User: The target is a STAS-like domain-containing protein from Neisseria: MSDTVTLRIANYSNDPWGRNDEDNAKGLNGASFREKHLLPALEKSQTVIIDFNGLRDYLDSAFLGGVFVDLVKKNGFTYDQVRDRVKIHADFQYYPLTVGKILDLAESEQERLARLAQN

The starting nanobody, numbered sequentially along its chain, is: QVQLQESGGGLVQAGGSLRLSCAASGSISSSDPVGWYRQAPGKQRELVAAILDDGSIFYANSVKGRFTISRDNAANTVYLQMNSLKPEDTAVYYCNVLRRIRPGLLRDYWGQGTQVTVSS

Folding the sequences together gives this model.
């Protein structure tokens, strides 16, 4: 088992976009990147680095949610596991900032819903 | 296409204030992320402040409590209020807008920059 592996999104598509197949059914979207590339890498390595460099345009919170938040919502990870095991390599600071914010917001909403369900 | 024009830079004494404005030539949505970056001579461009697509705001630690980012979507304008200025704030300040062009995809637009110089 290797300790770390890097996945560069630009190596899989010149035109990634969309959260899932409802957006971009024939191309690389957040869900398909997670399912086809990220999850297999997480099975083989403790840490996966996602490299966002080399794209013409920038991936927004919908794509990023399909990659990072949906590891929790659909694949059984905790938010701490995602932060610890999935790292970002990006020259543009938008990516780590946005991913950090969407993970924090999703975690807060999960905690709120858990409190409501107990009452 | 979106063109961005910064204004409001200049020379100011330490402790003073400036308000930067960034006018966009086209409509910007409240969900389009916006930001201010700065670059001092010999240094890399760094993020100063941003409003993300959900409206949440980020500030670099070096400017927290002194700078305030805001936007007026009806005027297609982004602002940076800079108070308690220090010589280390001296830089060219750039406006950035990330415009959604497809679901899940943003295109970046940058202004030409405005010089801020803070004298001691």
């Amino acid at each position: 088992m290797s300790d770390t592996v890097t996945l560069r999104i630009a190596n899989y598509s010149n035109d990634p976009w969309g959260r899932n197949d409802e957006d971009n059914a024939k191309g690389l979207n957040g869900a398909s990147f997670r399912e086809k590339h990220l999850l297999p890498a997480l099975e083989k390595s403790q840490t996966v680095i996602i490299d966002f460099n080399g794209l013409r345009d920038y991936l927004d919170s919908a794509f990023l949610g399909g990659v990072f938040v949906d590891l929790v919502k659909k694949n059984g990870f905790t938010y701490d596991q995602v932060r610890d095991r999935v790292k970002i390599h990006a020259d543009f600071q938008y990516y780590p900032l946005t991913v950090g914010k969407i993970l924090d917001l999703a975690e807060s909403e999960q905690e709120r819903l858990a409190r409501l369900a107990q009452n | 296409q979106v063109q961005l024009q910064e204004s409001g830079g200049g020379l100011v004494q330490a402790g003073g204030s400036l308000r930067l404005s960034c006018a966009a030539s086209g409509s910007i949505s409240s969900s389009d992320p916006v930001g201010w970056y700065r670059q001092a001579p010999g240094k890399q461009r760094e993020l100063v402040a941003a409003i993300l697509d959900d409206g949440s705001i980020f500030y670099a630690n070096s400017v927290k409590g002194r700078f305030t980012i805001s936007r007026d979507n009806a005027a297609n304008t982004v602002y940076l209020q800079m108070n308690s200025l220090k010589p280390e704030d001296t830089a060219v300040y750039y406006c950035n807008v990330l415009r959604r062009i497809r679901p899940g995809l943003l295109r970046d637009y940058w202004g030409q920059g405005t010089q801020v110089t803070v004298s001691s």

Expert: All structures and outcomes here are computed predictions, not measurements.

User: Binder Gly104, in CDR3, hydrogen-bonds through its backbone to target Asp60. Rate p.Gly104Pro: helps, hurts, or neutral?

Expert: It hurts badly in the prediction, leaving no reliable pose. Proline's ring restricts the backbone and probably distorts the loop.

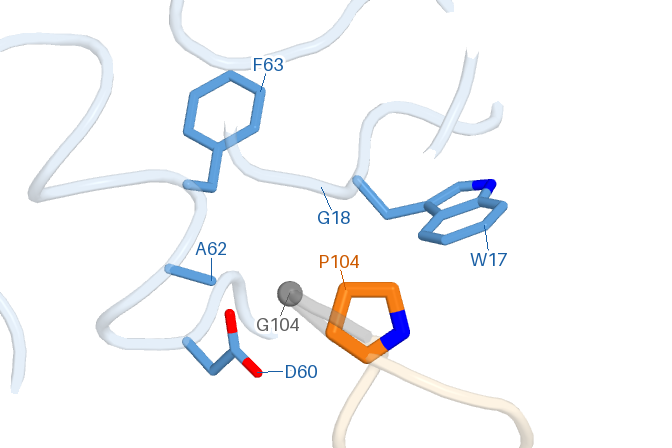
p.Gly104Pro near target Trp17 and Asp60, with the old side chain gray, the new orange and target residues blue. The close-ups each come from a single predicted structure, whose polar contacts are dashed; a bond that most other predictions lack is treated as absent in the text.

User: CDR3's Ile101 only grazes target Asp57. p.Ile101Met: keep or toss?

Expert: Toss; predicted binding worsens. Methionine makes no lasting target contact. Branched isoleucine may steady the loop better.

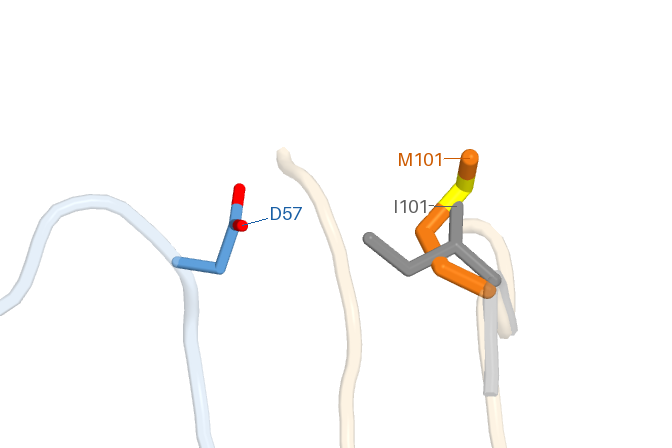
p.Ile101Met near target Asp57.

User: CDR3's Leu105 rests against target Trp17 and Asp57. How would binding shift with p.Leu105Glu?

Expert: It is predicted to weaken sharply, with no dependable pose. Glutamate likely sacrifices hydrophobic packing and repels the target's aspartates.

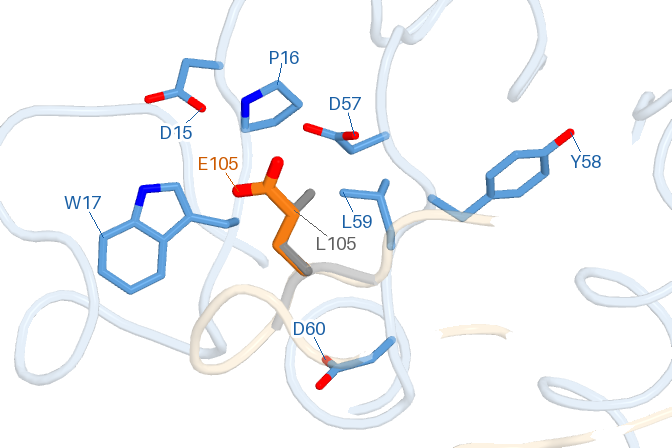
p.Leu105Glu near target Trp17 and Asp57.

User: CDR3's Pro103 touches target Trp17 and Asp23, with a backbone hydrogen bond to Gly18. Is p.Pro103Leu better or worse than the best design so far?

Expert: Neither; predicted binding is about the same, so proline stays. Leucine keeps target Gly18 and Asp23 and trades Trp17 for Ala62, apparently an even exchange.

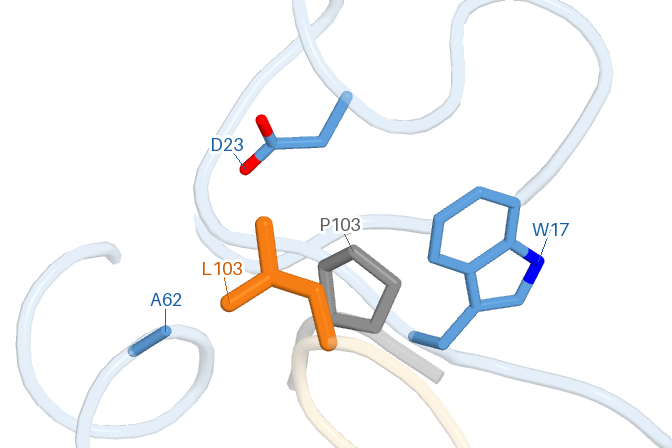
p.Pro103Leu near target Trp17, Asp23 and Ala62.

User: CDR3's Arg107 forms a salt bridge with target Asp57, though it also lies near target Arg56. What does p.Arg107Asp do?

Expert: It greatly weakens predicted binding, and no convincing pose emerges. Reversing the charge probably turns attraction to Asp57 into repulsion.

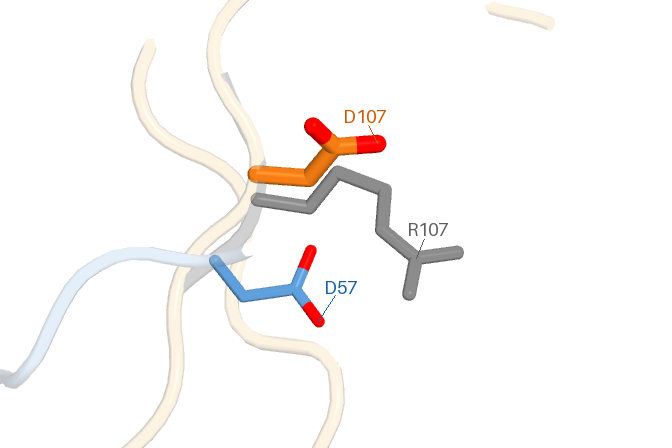
p.Arg107Asp near target Asp57.

User: CDR3's Asp108 leans on target Tyr58. True or false: p.Asp108Thr changes binding very little.

Expert: True, as modelled, so aspartate stays. Threonine touches target Phe92 instead, while target Tyr94 leaves binder Leu106 for binder Gly35 and Tyr37. Gains and losses seem to cancel.

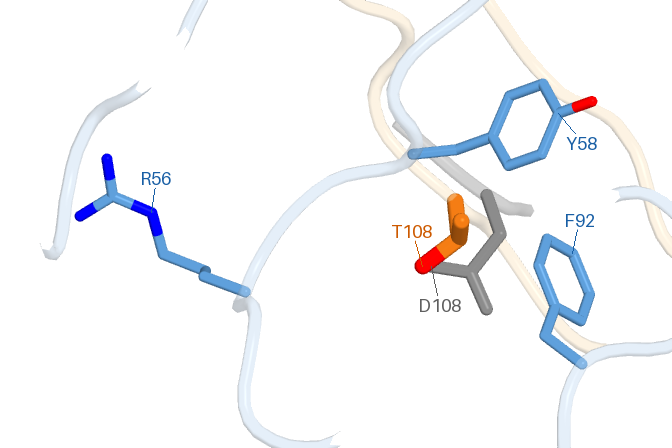
p.Asp108Thr near target Tyr58 and Phe92.

User: CDR2's Phe58 lies against target Leu97. Does p.Phe58His help, hurt, or neither?

Expert: It helps predicted binding and becomes the best design so far. The smaller, more polar ring still touches Leu97, so the contacts don't explain the gain.

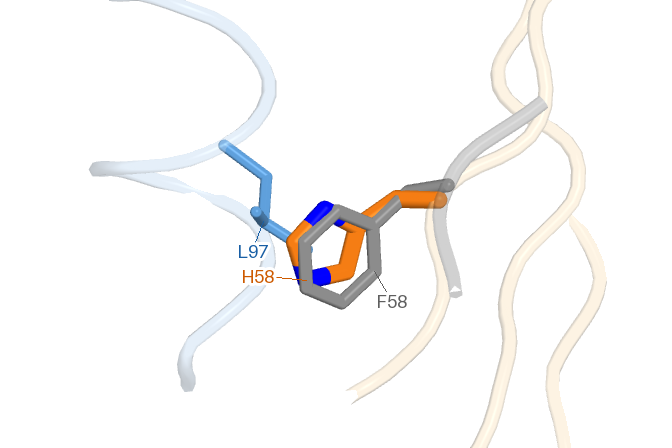
p.Phe58His near target Leu97.

User: CDR3's Leu106 pairs backbones with target Tyr58 and nestles among target Tyr58, Asp60 and Tyr94. Keep or toss p.Leu106Trp?

Expert: Toss; predicted binding falls steeply, without a trustworthy pose. Tryptophan is probably too large here and disrupts the backbone pairing.

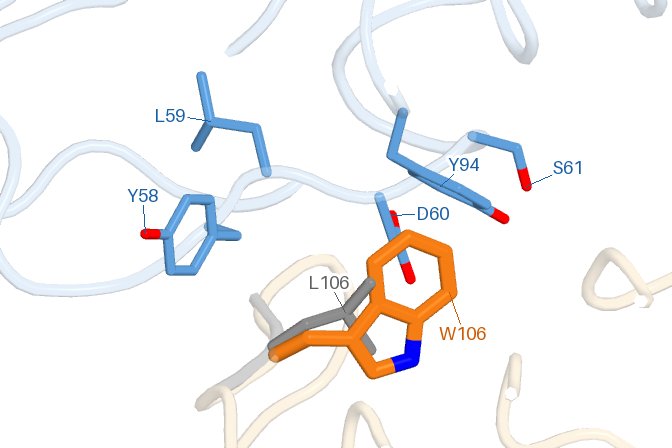
p.Leu106Trp near target Tyr58, Asp60 and Tyr94.

User: CDR1's Pro33 touches target Tyr94. How would binding shift with p.Pro33Phe?

Expert: It is expected to weaken. Phenylalanine still meets Tyr94, but binder Asp53 loses its hydrogen bond to target Ser61. The larger ring may displace its neighbors.

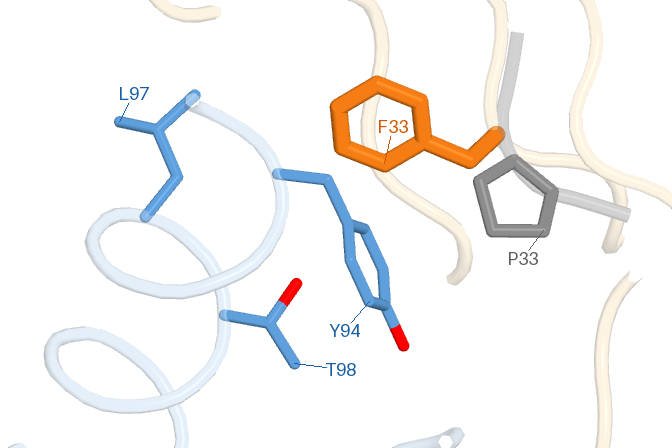
p.Pro33Phe near target Tyr94, Leu97 and Thr98.

User: Binder Asp108 now hydrogen-bonds to target Tyr58 as well as touching it. Would ordering p.Asp108Trp get me a better or worse binder?

Expert: Much worse, by prediction. Tryptophan reaches target Asp57, Tyr58 and Phe92 but loses the hydrogen bond, and binder Leu106 loses target Tyr94. Threonine was tolerated despite a similar rearrangement, so bulk is the likelier problem.

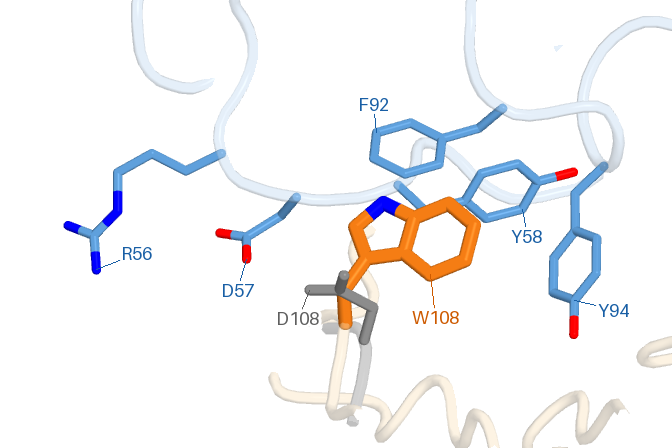
p.Asp108Trp near target Asp57, Tyr58 and Phe92.

User: Back to binder Pro33, against target Tyr94. What does p.Pro33Tyr do?

Expert: It weakens modelled binding. Like phenylalanine, tyrosine keeps the Tyr94 contact while binder Asp53 loses its bond to target Ser61. Both results suggest little room for an aromatic ring.

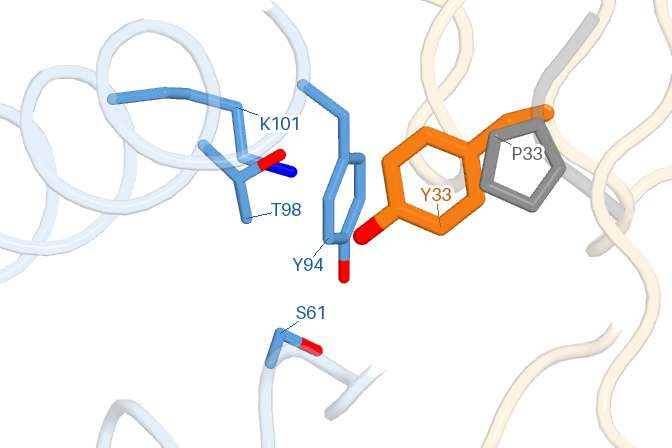
p.Pro33Tyr near target Ser61 and Tyr94.

User: CDR3's Leu98 contacts target Phe92 and Tyr94. True or false: p.Leu98Phe makes little difference.

Expert: False; predicted binding deteriorates. Phenylalanine keeps target Phe92 but exchanges Tyr94 for Tyr58. Its flat ring may fit this aromatic cluster less well.

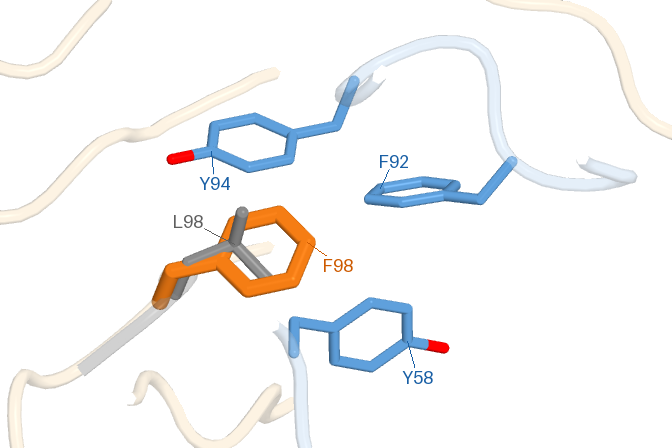
p.Leu98Phe near target Tyr58, Phe92 and Tyr94.

User: For that same leucine, against target Phe92 and Tyr94, rate p.Leu98Ile.

Expert: It hurts severely in the prediction, giving no credible pose. Isoleucine matches leucine's size but branches nearer the backbone, so shape seems to matter beyond hydrophobicity.

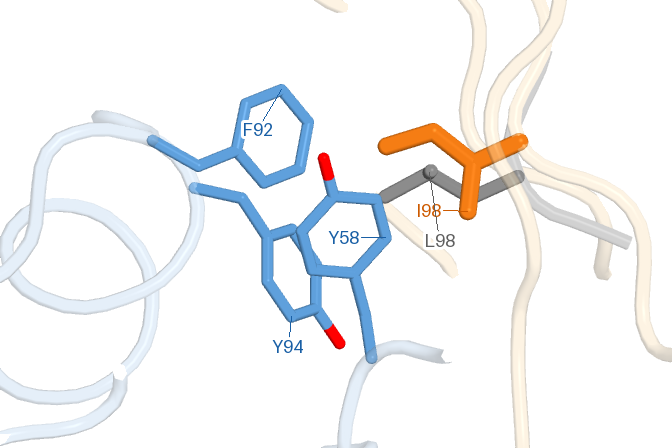
p.Leu98Ile near target Tyr58, Phe92 and Tyr94.

User: Binder Leu105 still touches target Trp17 and Asp57. With His58 in the binder, keep or toss p.Leu105Glu?

Expert: Toss; predicted binding again drops sharply, with no reliable pose. The change in CDR2 presumably cannot offset an acid placed beside target aspartates.

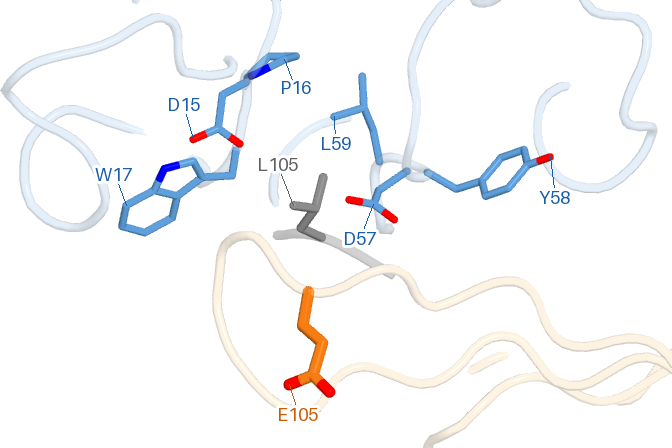
p.Leu105Glu laid onto the earlier design's pose, near target Trp17 and Asp57.

User: Binder His58 sits against target Leu97. How would binding shift with p.His58Leu?

Expert: It is predicted to weaken, although leucine still touches Leu97. Histidine beats both hydrophobic residues tried, perhaps because this spot is partly exposed to water, but the contacts don't settle it.

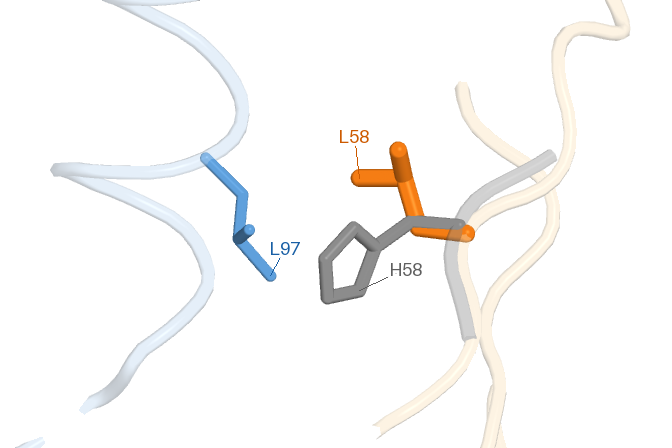
p.His58Leu near target Leu97.

User: Binder Gly104 holds target Asp60 through backbone hydrogen bonds. Is p.Gly104Met better or worse than the best design so far?

Expert: Better; predicted binding improves, and it is carried forward. Methionine packs against target Trp17, Gly18, Asp23, Asp60 and Ala62. The backbone bonds disappear, binder Arg102 and Pro103 lose target Trp17, and binder Asp53 loses target Ser61. Filling the space probably outweighs these losses, and methionine leaves the backbone freer than proline does.

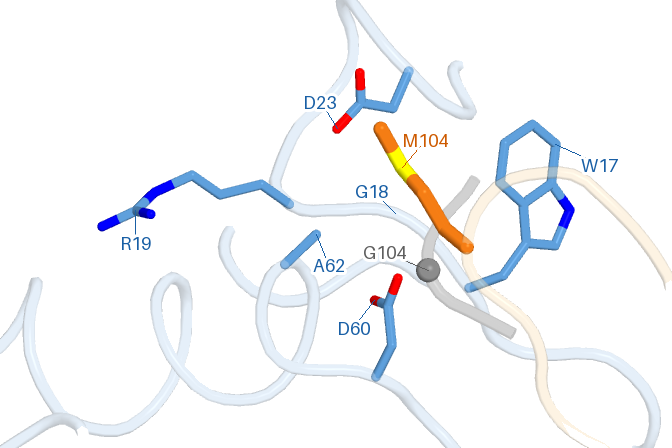
p.Gly104Met near target Trp17, Asp23, Asp60 and Ala62.

User: CDR2's Asp53 now forms a salt bridge with target Lys101. What does p.Asp53Glu do?

Expert: It strengthens predicted binding and is kept. Glutamate gives up the salt bridge but hydrogen-bonds to target Tyr94 and to both the side chain and backbone of target Ser61. Its extra reach likely permits these bonds, which seem to outweigh the like charge of nearby target Asp60.

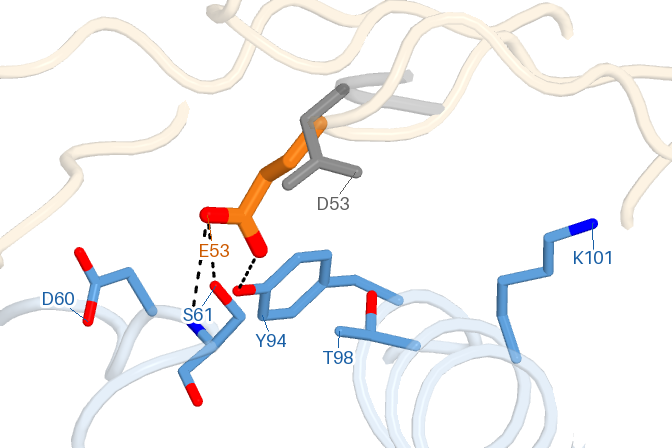
p.Asp53Glu near target Asp60, Ser61, Tyr94 and Lys101.

User: Which design is best overall, and what does this target want?

Expert: The best is p.Asp53Glu + p.Phe58His + p.Gly104Met, predicted to bind far better than the starting nanobody: QVQLQESGGGLVQAGGSLRLSCAASGSISSSDPVGWYRQAPGKQRELVAAILEDGSIHYANSVKGRFTISRDNAANTVYLQMNSLKPEDTAVYYCNVLRRIRPMLLRDYWGQGTQVTVSS

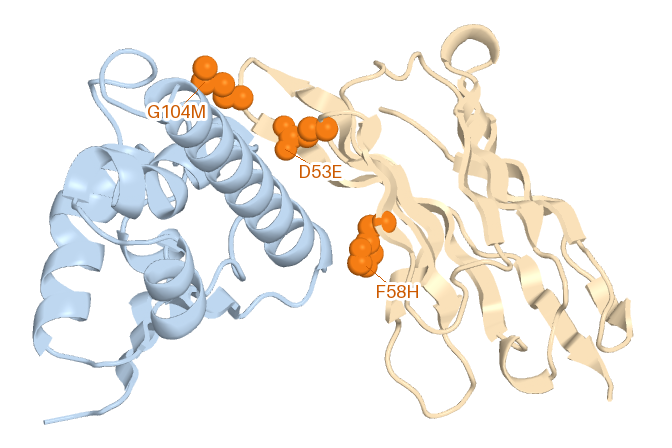
The final complex, target pale blue and binder pale orange, with changed side chains as orange spheres.

The predictions favor an interface carried mainly by CDR3. Binder Arg100, Arg102 and Arg107 pair with target Asp60, Asp15 and Asp57, respectively, though only Arg107 was varied. The target's aromatic patch of Tyr58, Phe92 and Tyr94 suits leucine at binder positions 98 and 106, with a small polar residue at 108. Within the loop, the predictions prefer isoleucine at 101, leucine at 105 and flexible methionine at 104, while 103 accepts proline or leucine.

Outside CDR3, they favor compact proline at binder position 33, glutamate at 53 reaching target Ser61 and Tyr94, and histidine at 58 against target Leu97.

In the binder, they argue against acids at 105 or 107, proline at 104, isoleucine at 98, and bulky aromatics at 33, 98, 106 or 108.